Minibinder edits against an archaeal ACT domain-containing protein

A phenylalanine on an accessible beta strand marks this site on the target, an ACT domain-containing protein from Archaea. Just before it in the chain come a helix and a short loop, which present a threonine, a pair of methionines and several charged side chains.

Target sequence: MEREFSVKLEDSPGELARVTDVLQKDGVNLRTIAIEHYAKVVRVITSDPEKARQNLTESDMMFSERDLLVAKLKNGPGELARVSRALAEEGVNIDSAYMIDKDSTYVHMALAVSDENKAMKILKL

Starting design, a 64-residue minibinder: MLVKVKRLPSGVIQIKYTDEKGDTVHLNKRGVSKEVLALIIEALREAGNEVELNELAKEHLASN

Folding the sequences together gives this model.
């Protein structure tokens, strides 16, 4: 399991820099980051979720968090599409997807899904 | 829904709840007076929420 933090950005210059500074305080590393321009949200996966939560809380941040499923997929064409279709056939939405690790054989995908239990069964996790 | 309202030792007021998507939402603010906190709690309850307070939040509301 990985954990996604979604931090709300104010509509002003420098907000991204401020949020990333807060998230990285006290040696926390950002393993991945995504910026949703229209939604004004930064989504991150960090090396230390408990410390990231504390840092965000003490810096007056508006944020949400959720669990991510980690799926180990073969590193080949069509594998993510196959997974996406399998989930869709069972009515499971993917809200976000991150490539968190990759080698020549495997890709590790972190997925935010609408139904974790059903997704785990479909993905044989 | 259940809304947890906490005052942290640092003085931050945290409002925490689970939204309809199942995400845990955190709203955090410094410098919230007891009068503003009381107004926030009243508004949350009028909107149909159950509000749970920690001891520091209760003490803040009761402060002079």
């Amino acid at each position: 399991m990985e954990r996604e933090f979604s931090v709300k950005l104010e509509d002003s210059p420098g907000e991204l820099a401020r949020v990333t500074d807060v998230l990285q305080k006290d040696g926390v590393n950002l393993r991945t980051i995504a910026i949703e321009h229209y939604a004004k949200v930064v989504r991150v996966i960090t090396s230390d979720p408990e410390k990231a939560r504390q840092n965000l809380t003490e810096s007056d941040m508006m944020f949400s968090e959720r669990d991510l499923l980690v799926a180990k997929l073969k590193n080949g064409p069509g594998e993510l599409a196959r997974v996406s279709r399998a989930l869709a056939e069972e009515g499971v939405n993917i809200d976000s997807a991150y490539m968190i690790d990759k080698d020549s054989t495997y890709v590790h995908m972190a997925l935010a899904v609408s139904d974790e239990n059903k997704a785990m069964k479909i993905l044989k996790l | 829904m259940l809304v947890k309202v906490k005052r942290l030792p640092s003085g931050v007021i945290q409002i925490k709840y689970t939204d309809e998507k199942g995400d845990t939402v955190h709203l955090n603010k410094r410098g919230v007076s007891k009068e503003v906190l009381a107004l926030i709690i009243e508004a949350l309850r009028e909107a149909g929420n159950e509000v749970e307070l920690n001891e520091l939040a209760k003490e803040h509301l009761a402060s002079n």

All structures and effects on binding described here were computed from a model's assessment of the interface, and none was measured.

At the start, the binder's third strand paired with the target's strand, with backbone hydrogen bonds from binder Thr24 to target Glu65 and from binder His26 to target Phe63. In the following loop, binder Asn28 and Arg30 reached the target's Thr57 to Met61 stretch. Each round was made from the best design so far and compared with it.

Round 1 made T24I in the third strand, where the threonine had bonded to target Glu65 through its backbone. The predicted consequence for complex formation was a gain, and the edit was kept. Isoleucine made the same hydrogen bond, so the contacts did not explain the difference. It retains the branched shape that suits a strand while replacing a hydroxyl with hydrocarbon, which may have helped.

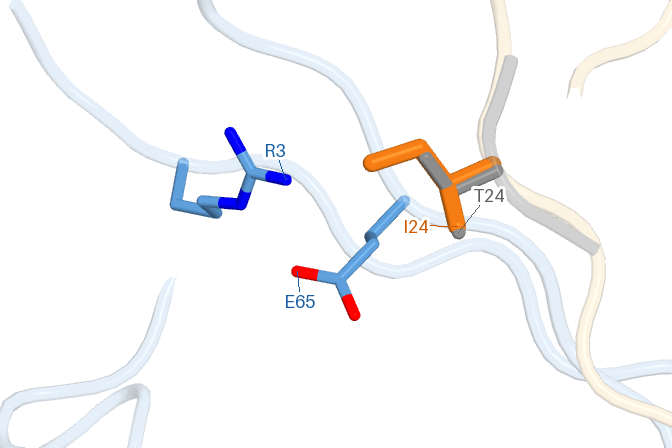
T24I beside target Arg3 and Glu65, with the old side chain in gray, the new one in orange and target residues in blue. Each close-up shows one of several predicted models, with close polar atoms joined by dashes; a bond that most other predictions lack is treated as absent in the text.

Round 2 combined Q14H+N49D. Binder Gln14, in the second strand, had grazed target Thr57, while Asn49 sat in a binder loop without a lasting target contact. With these edits introduced, predicted binding improved, and both were carried forward. The new histidine packed against target Thr57, and binder Ile24 now rested on target Glu65. Target Arg66 lost a salt bridge with binder Asp23 and had the like charge of binder Lys21 nearby. The closer packing may have outweighed those costs, though neither edit was tested alone.

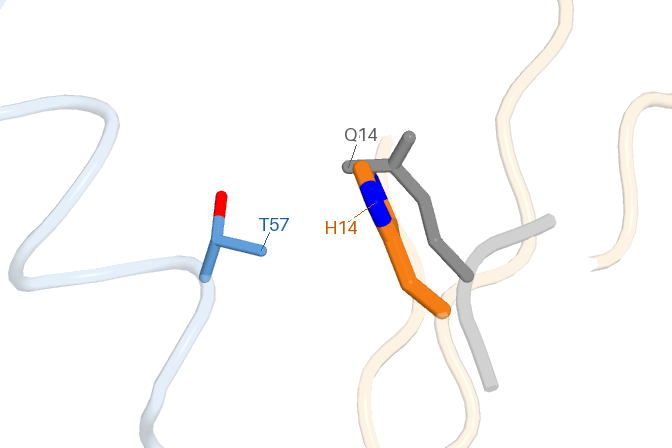
Q14H shown with target Thr57.

Round 3 tried L8F+D23G. Binder Leu8, in the first strand, had lightly touched target Thr57 and Glu58, and binder Asp23 had lain against target Arg66. The variant was predicted to bind far less strongly and was dropped. It could not be placed reliably on the target. Glycine may have loosened the third strand, or phenylalanine may have crowded the target helix.

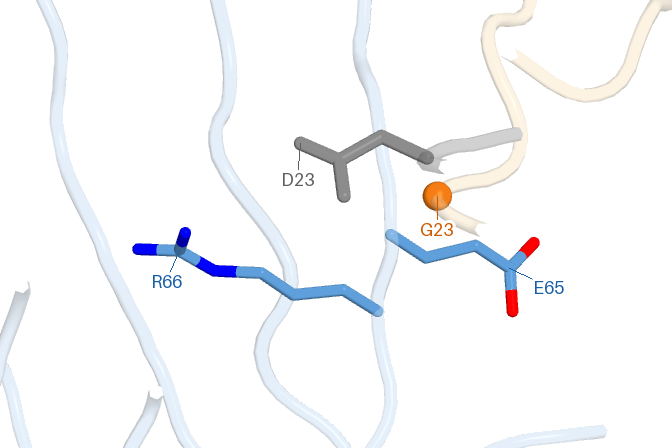
D23G shown with target Glu65 and Arg66.

Round 4 made L8V+I24L+N28Q+R30F. Binder Leu8 had skimmed the target helix, and binder Ile24 had paired with and packed against target Glu65. Binder Asn28 had touched target Thr57 and bonded to the backbone of target Met61, while binder Arg30 had formed a salt bridge with target Glu58 and contacted target Asp60. The computed effect on complex formation was a large loss, and the set was discarded. No dependable pose emerged. Removing a positive charge from an acidic patch was a plausible cause, but any of the edits could have contributed.

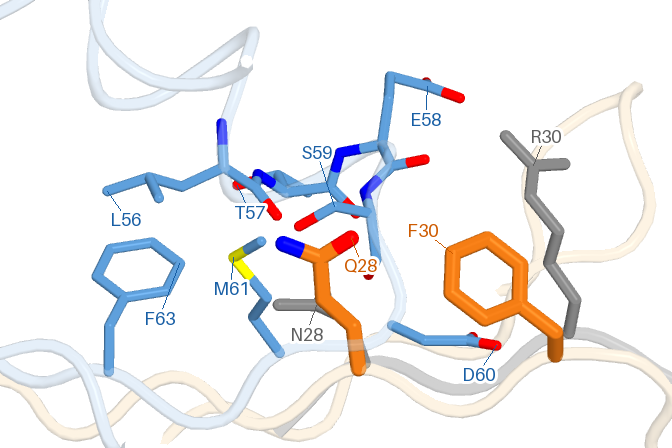
N28Q+R30F laid onto the earlier design's pose, with target Thr57, Glu58, Asp60 and Met61 among the residues drawn.

Round 5 tested V12T+K21N+I24K+H26Y. Binder Val12 had brushed target Thr57 and Glu58, binder Lys21 had been near target Arg66, and binder Ile24 had lain on target Glu65. Besides pairing through its backbone, binder His26 had packed against the target's Arg53 and Phe63 and hydrogen-bonded to its Glu65. Once these edits went in, modelled binding declined sharply, and none was kept. The pose was too uncertain to read. The changes at binder positions 24 and 26 may have disturbed the strand pairing.

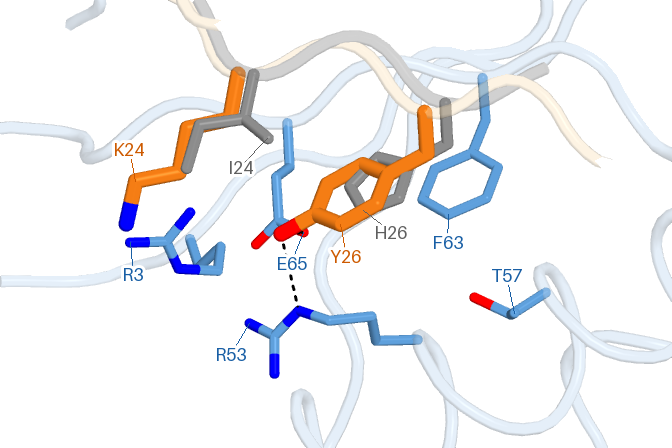
H26Y+I24K shown with target Arg3, Arg53, Thr57, Phe63 and Glu65.

Round 6 made H26S+L27N in the third strand. The histidine had engaged target Arg53, Phe63 and Glu65, and the leucine had leaned on target Met62. This variant was expected to bind much more weakly and was set aside. It had no trustworthy pose, but small polar side chains would presumably cover the target's phenylalanine and methionine poorly.

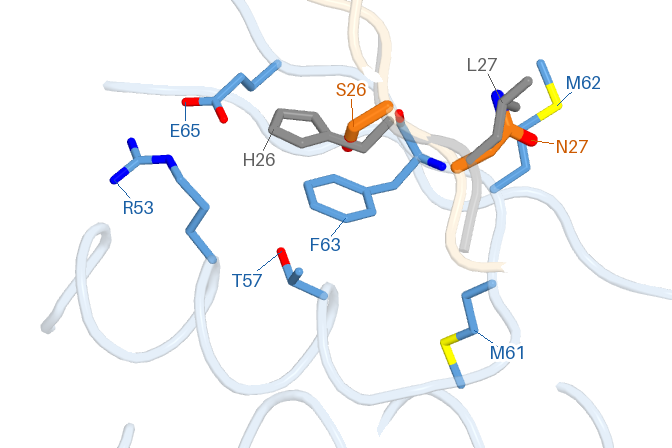
H26S+L27N laid onto the earlier design's pose, near target Arg53, Met62, Phe63 and Glu65.

Round 7 paired H26Y+K29A, changing the same histidine over target Phe63 and a binder loop lysine that had only just reached target Asp60. The predicted result for the complex was a large loss, so the best design so far stood. The binder's placement was again uncertain. Either the longer ring or the missing lysine could have been responsible.

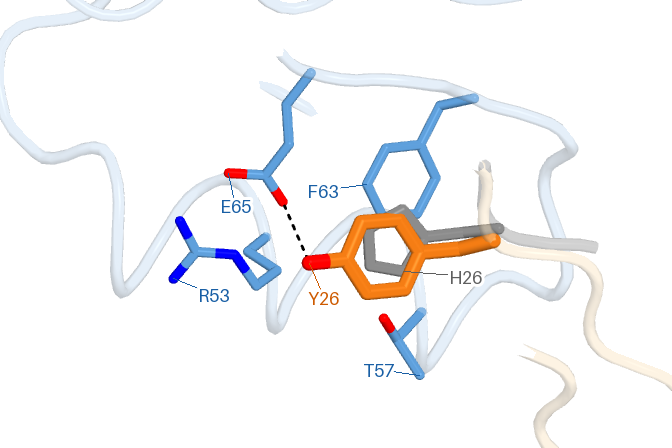
H26Y shown with target Arg53, Thr57, Phe63 and Glu65.

Round 8 made H14N alone, where the histidine had packed against target Thr57. With asparagine in place, computed binding improved, and the edit was adopted. The smaller polar side chain packed against the same threonine, and the contacts offered no clear reason for the gain.

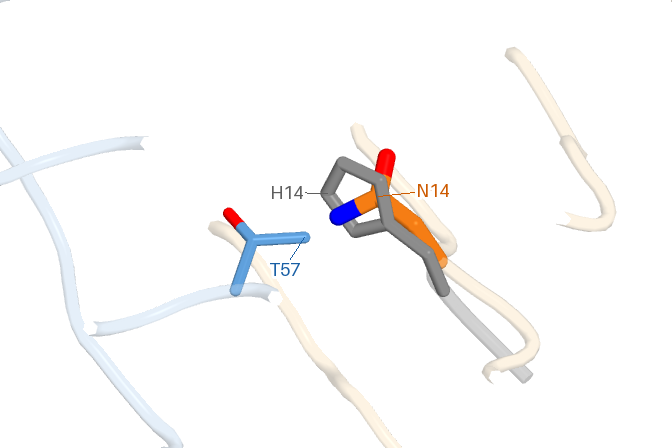
H14N shown with target Thr57.

Round 9 tried A62K in a loop near the binder's C terminus, where alanine had made no consistent target contact. The variant was predicted to bind about as strongly and was not retained. Lysine found no partner either, which probably explained the indifference.

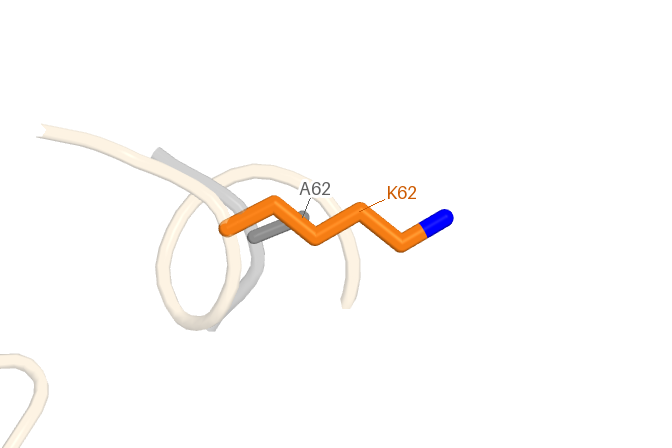
A62K, with no target residue close enough to be drawn.

Round 10 made V25S+K29E. Binder Val25, in the third strand, had made glancing contact with target Phe63 and Ser64, as binder Lys29 had with target Asp60. The modelled consequence was a large loss in complex formation, and both edits were dropped. No reliable pose was found. Serine favors strands less than valine does, and glutamate could be repelled by the target's aspartate, so either might have hurt.

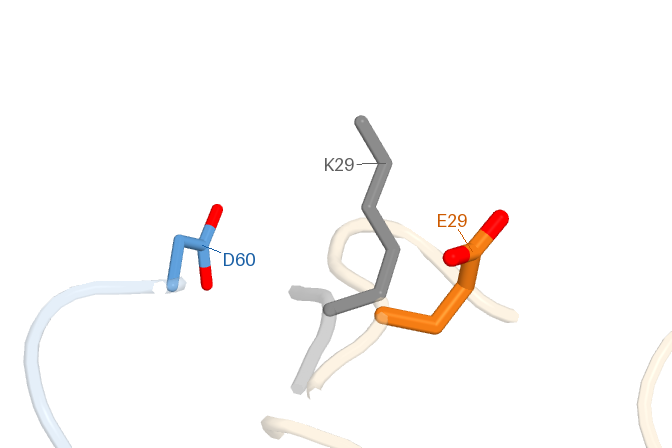
K29E laid onto the earlier design's pose, with target Asp60.

Round 11 changed only that lysine at the fringe of target Asp60, with K29F. When it entered the best design so far, predicted binding declined, and the lysine stayed. Phenylalanine touched the aspartate just as lightly. A positive charge near this acidic loop may help even without a salt bridge, which would also fit the variants carrying alanine or glutamate here.

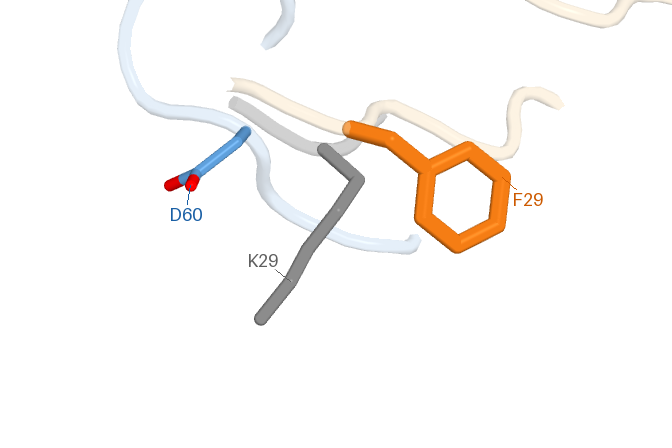
K29F shown with target Asp60.

Round 12 tested L8N+S10Y. Binder Leu8 had skirted target Thr57 and Glu58, and Ser10, in a binder loop, had hydrogen-bonded to that glutamate. The variant was computed to bind far less strongly and was rejected. Neither new residue held a contact with the target, suggesting that this corner of the binder had lost its purchase on the helix.

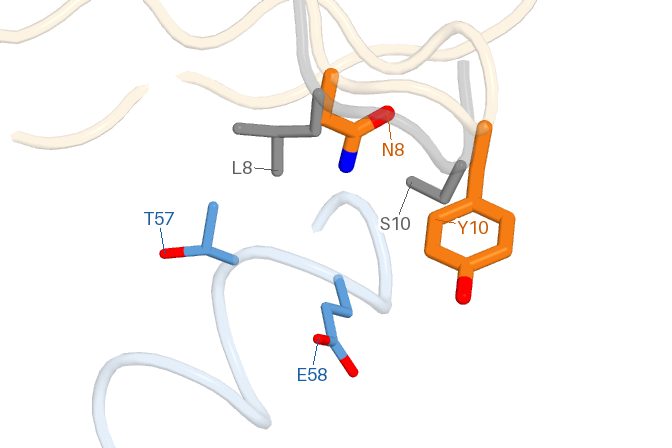
L8N+S10Y shown with target Thr57 and Glu58.

Round 13 made E50I in the binder's fourth strand, where glutamate had no regular partner on the target. The edit made essentially no difference to predicted complex formation and was left out. Isoleucine also stayed clear of the interface, the likely reason that so different a side chain mattered so little.

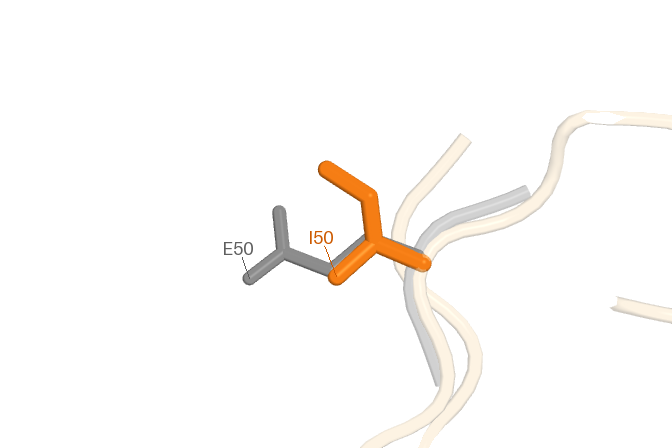
E50I, with no target residue near enough to show.

Round 14 tried I24H, replacing the isoleucine that had both paired with and packed against target Glu65. With histidine introduced, modelled binding declined, so isoleucine remained. The backbone hydrogen bond survived, but the packing disappeared. Together with round 1, this suggested a preference for a branched, nonpolar side chain, which can lie along the hydrocarbon part of a glutamate.

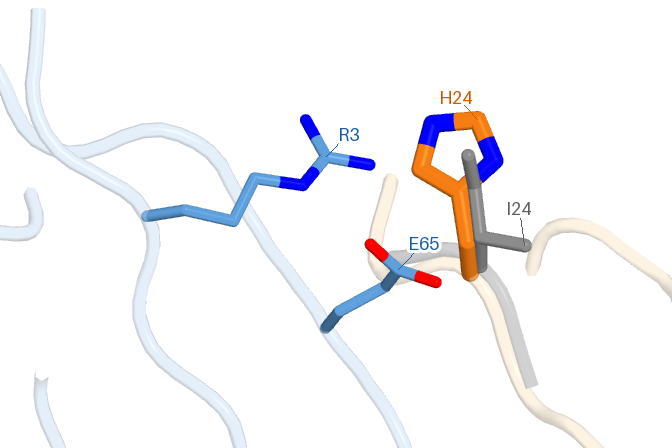
I24H shown with target Arg3 and Glu65.

Round 15 combined N14H+R45D. Binder Asn14 had rested on target Thr57, while Arg45, in the binder's first helix, had no persistent target contact. The variant was predicted to bind more strongly and became the best design so far. The restored histidine packed against target Thr57, now joined by binder Leu8, and binder Val12 met target Asp60. Binder Asn28 left the target's Thr57 and Met61 to bond with the backbone of its Asp60, and binder Ser10 lost its bond to target Glu58. Since the opposite swap had helped in round 8, the gain may have come from R45D or from the combination, through a small resettling of the interface.

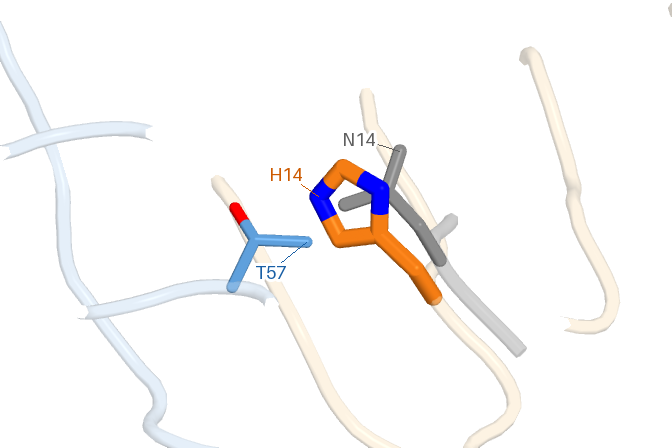
N14H shown with target Thr57.

Round 16 made V12I+H14N in the second strand, where valine had packed against target Asp60 and histidine against target Thr57. The computed consequence for the complex was no appreciable change, and the pair was not kept. Each new residue retained its predecessor's contact. Both edits may have been neutral, or their effects may have cancelled.

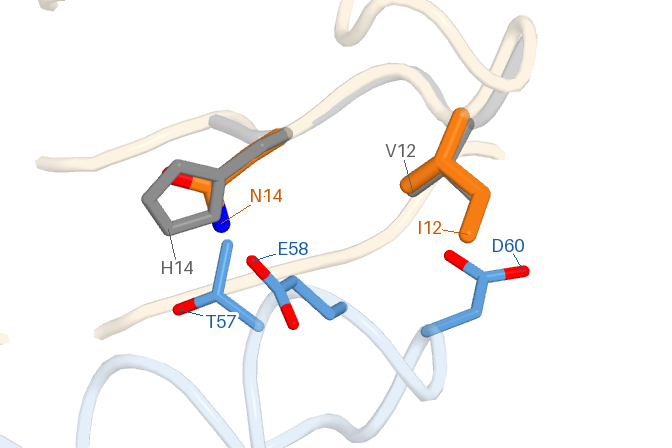
V12I+H14N shown with target Thr57, Glu58 and Asp60.

Round 17 tested L56D, at a binder loop leucine with no stable target contact. When aspartate took its place, predicted binding fell steeply, and the edit was discarded. The aspartate did not engage the target either, but contacts shifted elsewhere. Binder Leu8 left target Thr57, binder Asn28 traded its bond to target Asp60 and packing on target Met62 for its earlier partners, and binder Arg30 gained a bond to the backbone of target Glu58. The leucine may have supported the binder's own fold, and through it the interface.

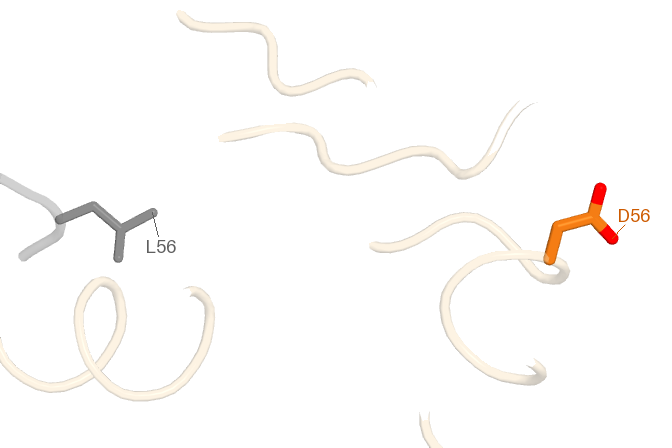
L56D with the old binder laid onto the new pose and no target residue close enough to be drawn.

Round 18 made L8K+V25Q+H26Y+N28F. On the target, the leucine had packed against Thr57, the valine had grazed Phe63 and Ser64, the histidine had engaged Arg53, Phe63 and Glu65, and the asparagine had contacted Asp60 and Met62. The variant was expected to bind much less strongly and was dropped. Binder Tyr26 kept the histidine's contacts and binder Gln25 remained marginal, while binder Phe28 kept the packing but lacked the hydrogen bond to the target backbone. Target Asp60 gained a salt bridge with binder Lys8 and a hydrogen bond with binder His14, but lost its salt bridge with binder Arg30. The new polar contacts may have been poor substitutes, though no single edit could be blamed.

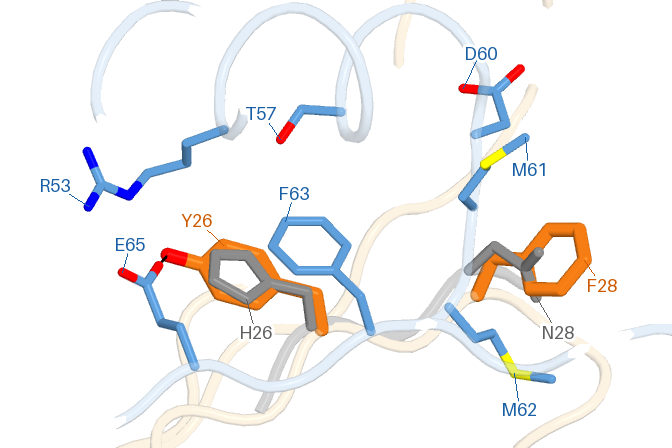
H26Y+N28F shown with target Arg53, Asp60, Met62, Phe63 and Glu65 among their neighbors.

Round 19 tried V12I+A43E+V51I+E55L. Binder Val12 had lain against target Asp60, while the binder's Ala43, in the first helix, and Val51 and Glu55, in the fourth strand, had no sustained target contact. The predicted effect on complex formation was a gain, and all four were kept. Binder Ile12 reached target Glu58 as well as Asp60, and the other three remained off the interface. The wider packing may have helped, but V12I had brought no gain alongside H14N, so changes within the binder could have mattered too.

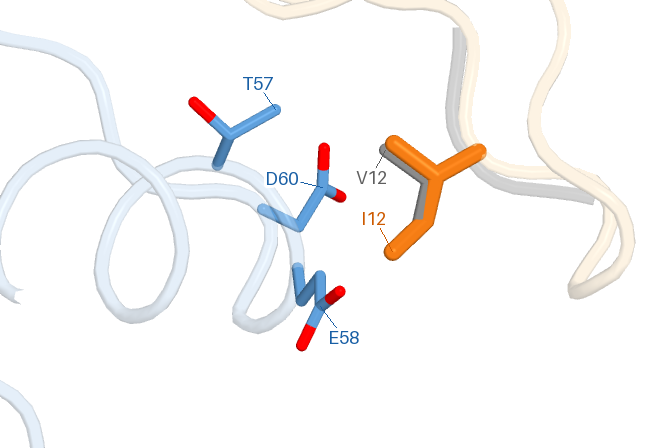
V12I shown with target Thr57, Glu58 and Asp60.

The round 19 design was the best overall, with a confidently modelled interface and far better predicted binding than the start. Its net edits were V12I+Q14H+T24I+A43E+R45D+N49D+V51I+E55L.

Final sequence: MLVKVKRLPSGIIHIKYTDEKGDIVHLNKRGVSKEVLALIIEELDEAGDEIELNLLAKEHLASN

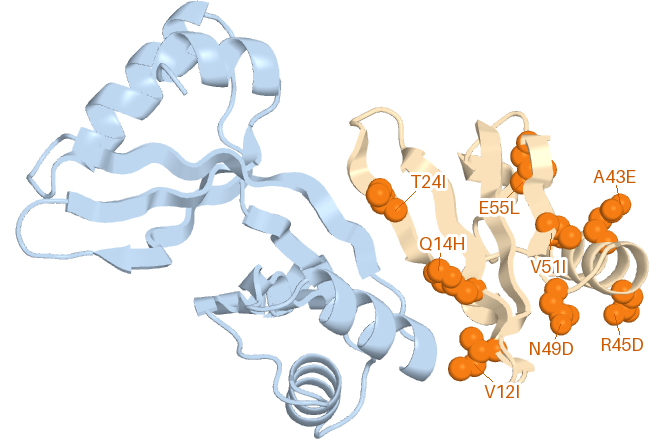
The whole final complex, with the target in pale blue, the binder in pale orange and side chains that differ from the start as orange spheres.

Taken together, the predictions favored a binder strand paired with the backbone of target Phe63 and Glu65. Isoleucine at binder position 24 had the clearest support, outperforming threonine and histidine in single edits. Binder His26 combined ring packing against target Arg53 and Phe63 with a hydrogen bond to target Glu65. Every variant replacing it fared much worse, although each also carried other edits.

Over the target's helix and acidic loop, the favored design had a hydrogen-bonding Asn28, a positive Lys29, and an Arg30 forming a salt bridge with target Asp60. The binder's aliphatic Leu8 and Ile12 covered target Thr57, Glu58 and Asp60, and either histidine or asparagine at binder position 14 could pack against the threonine.

The predictions argued against removing positive charge from binder positions 29 and 30, losing the hydrogen bond at position 28, or putting glycine or small polar residues into the pairing strand, though most of that evidence came from combined edits. They also favored leucine over aspartate at binder position 56, even though neither held a contact with the target.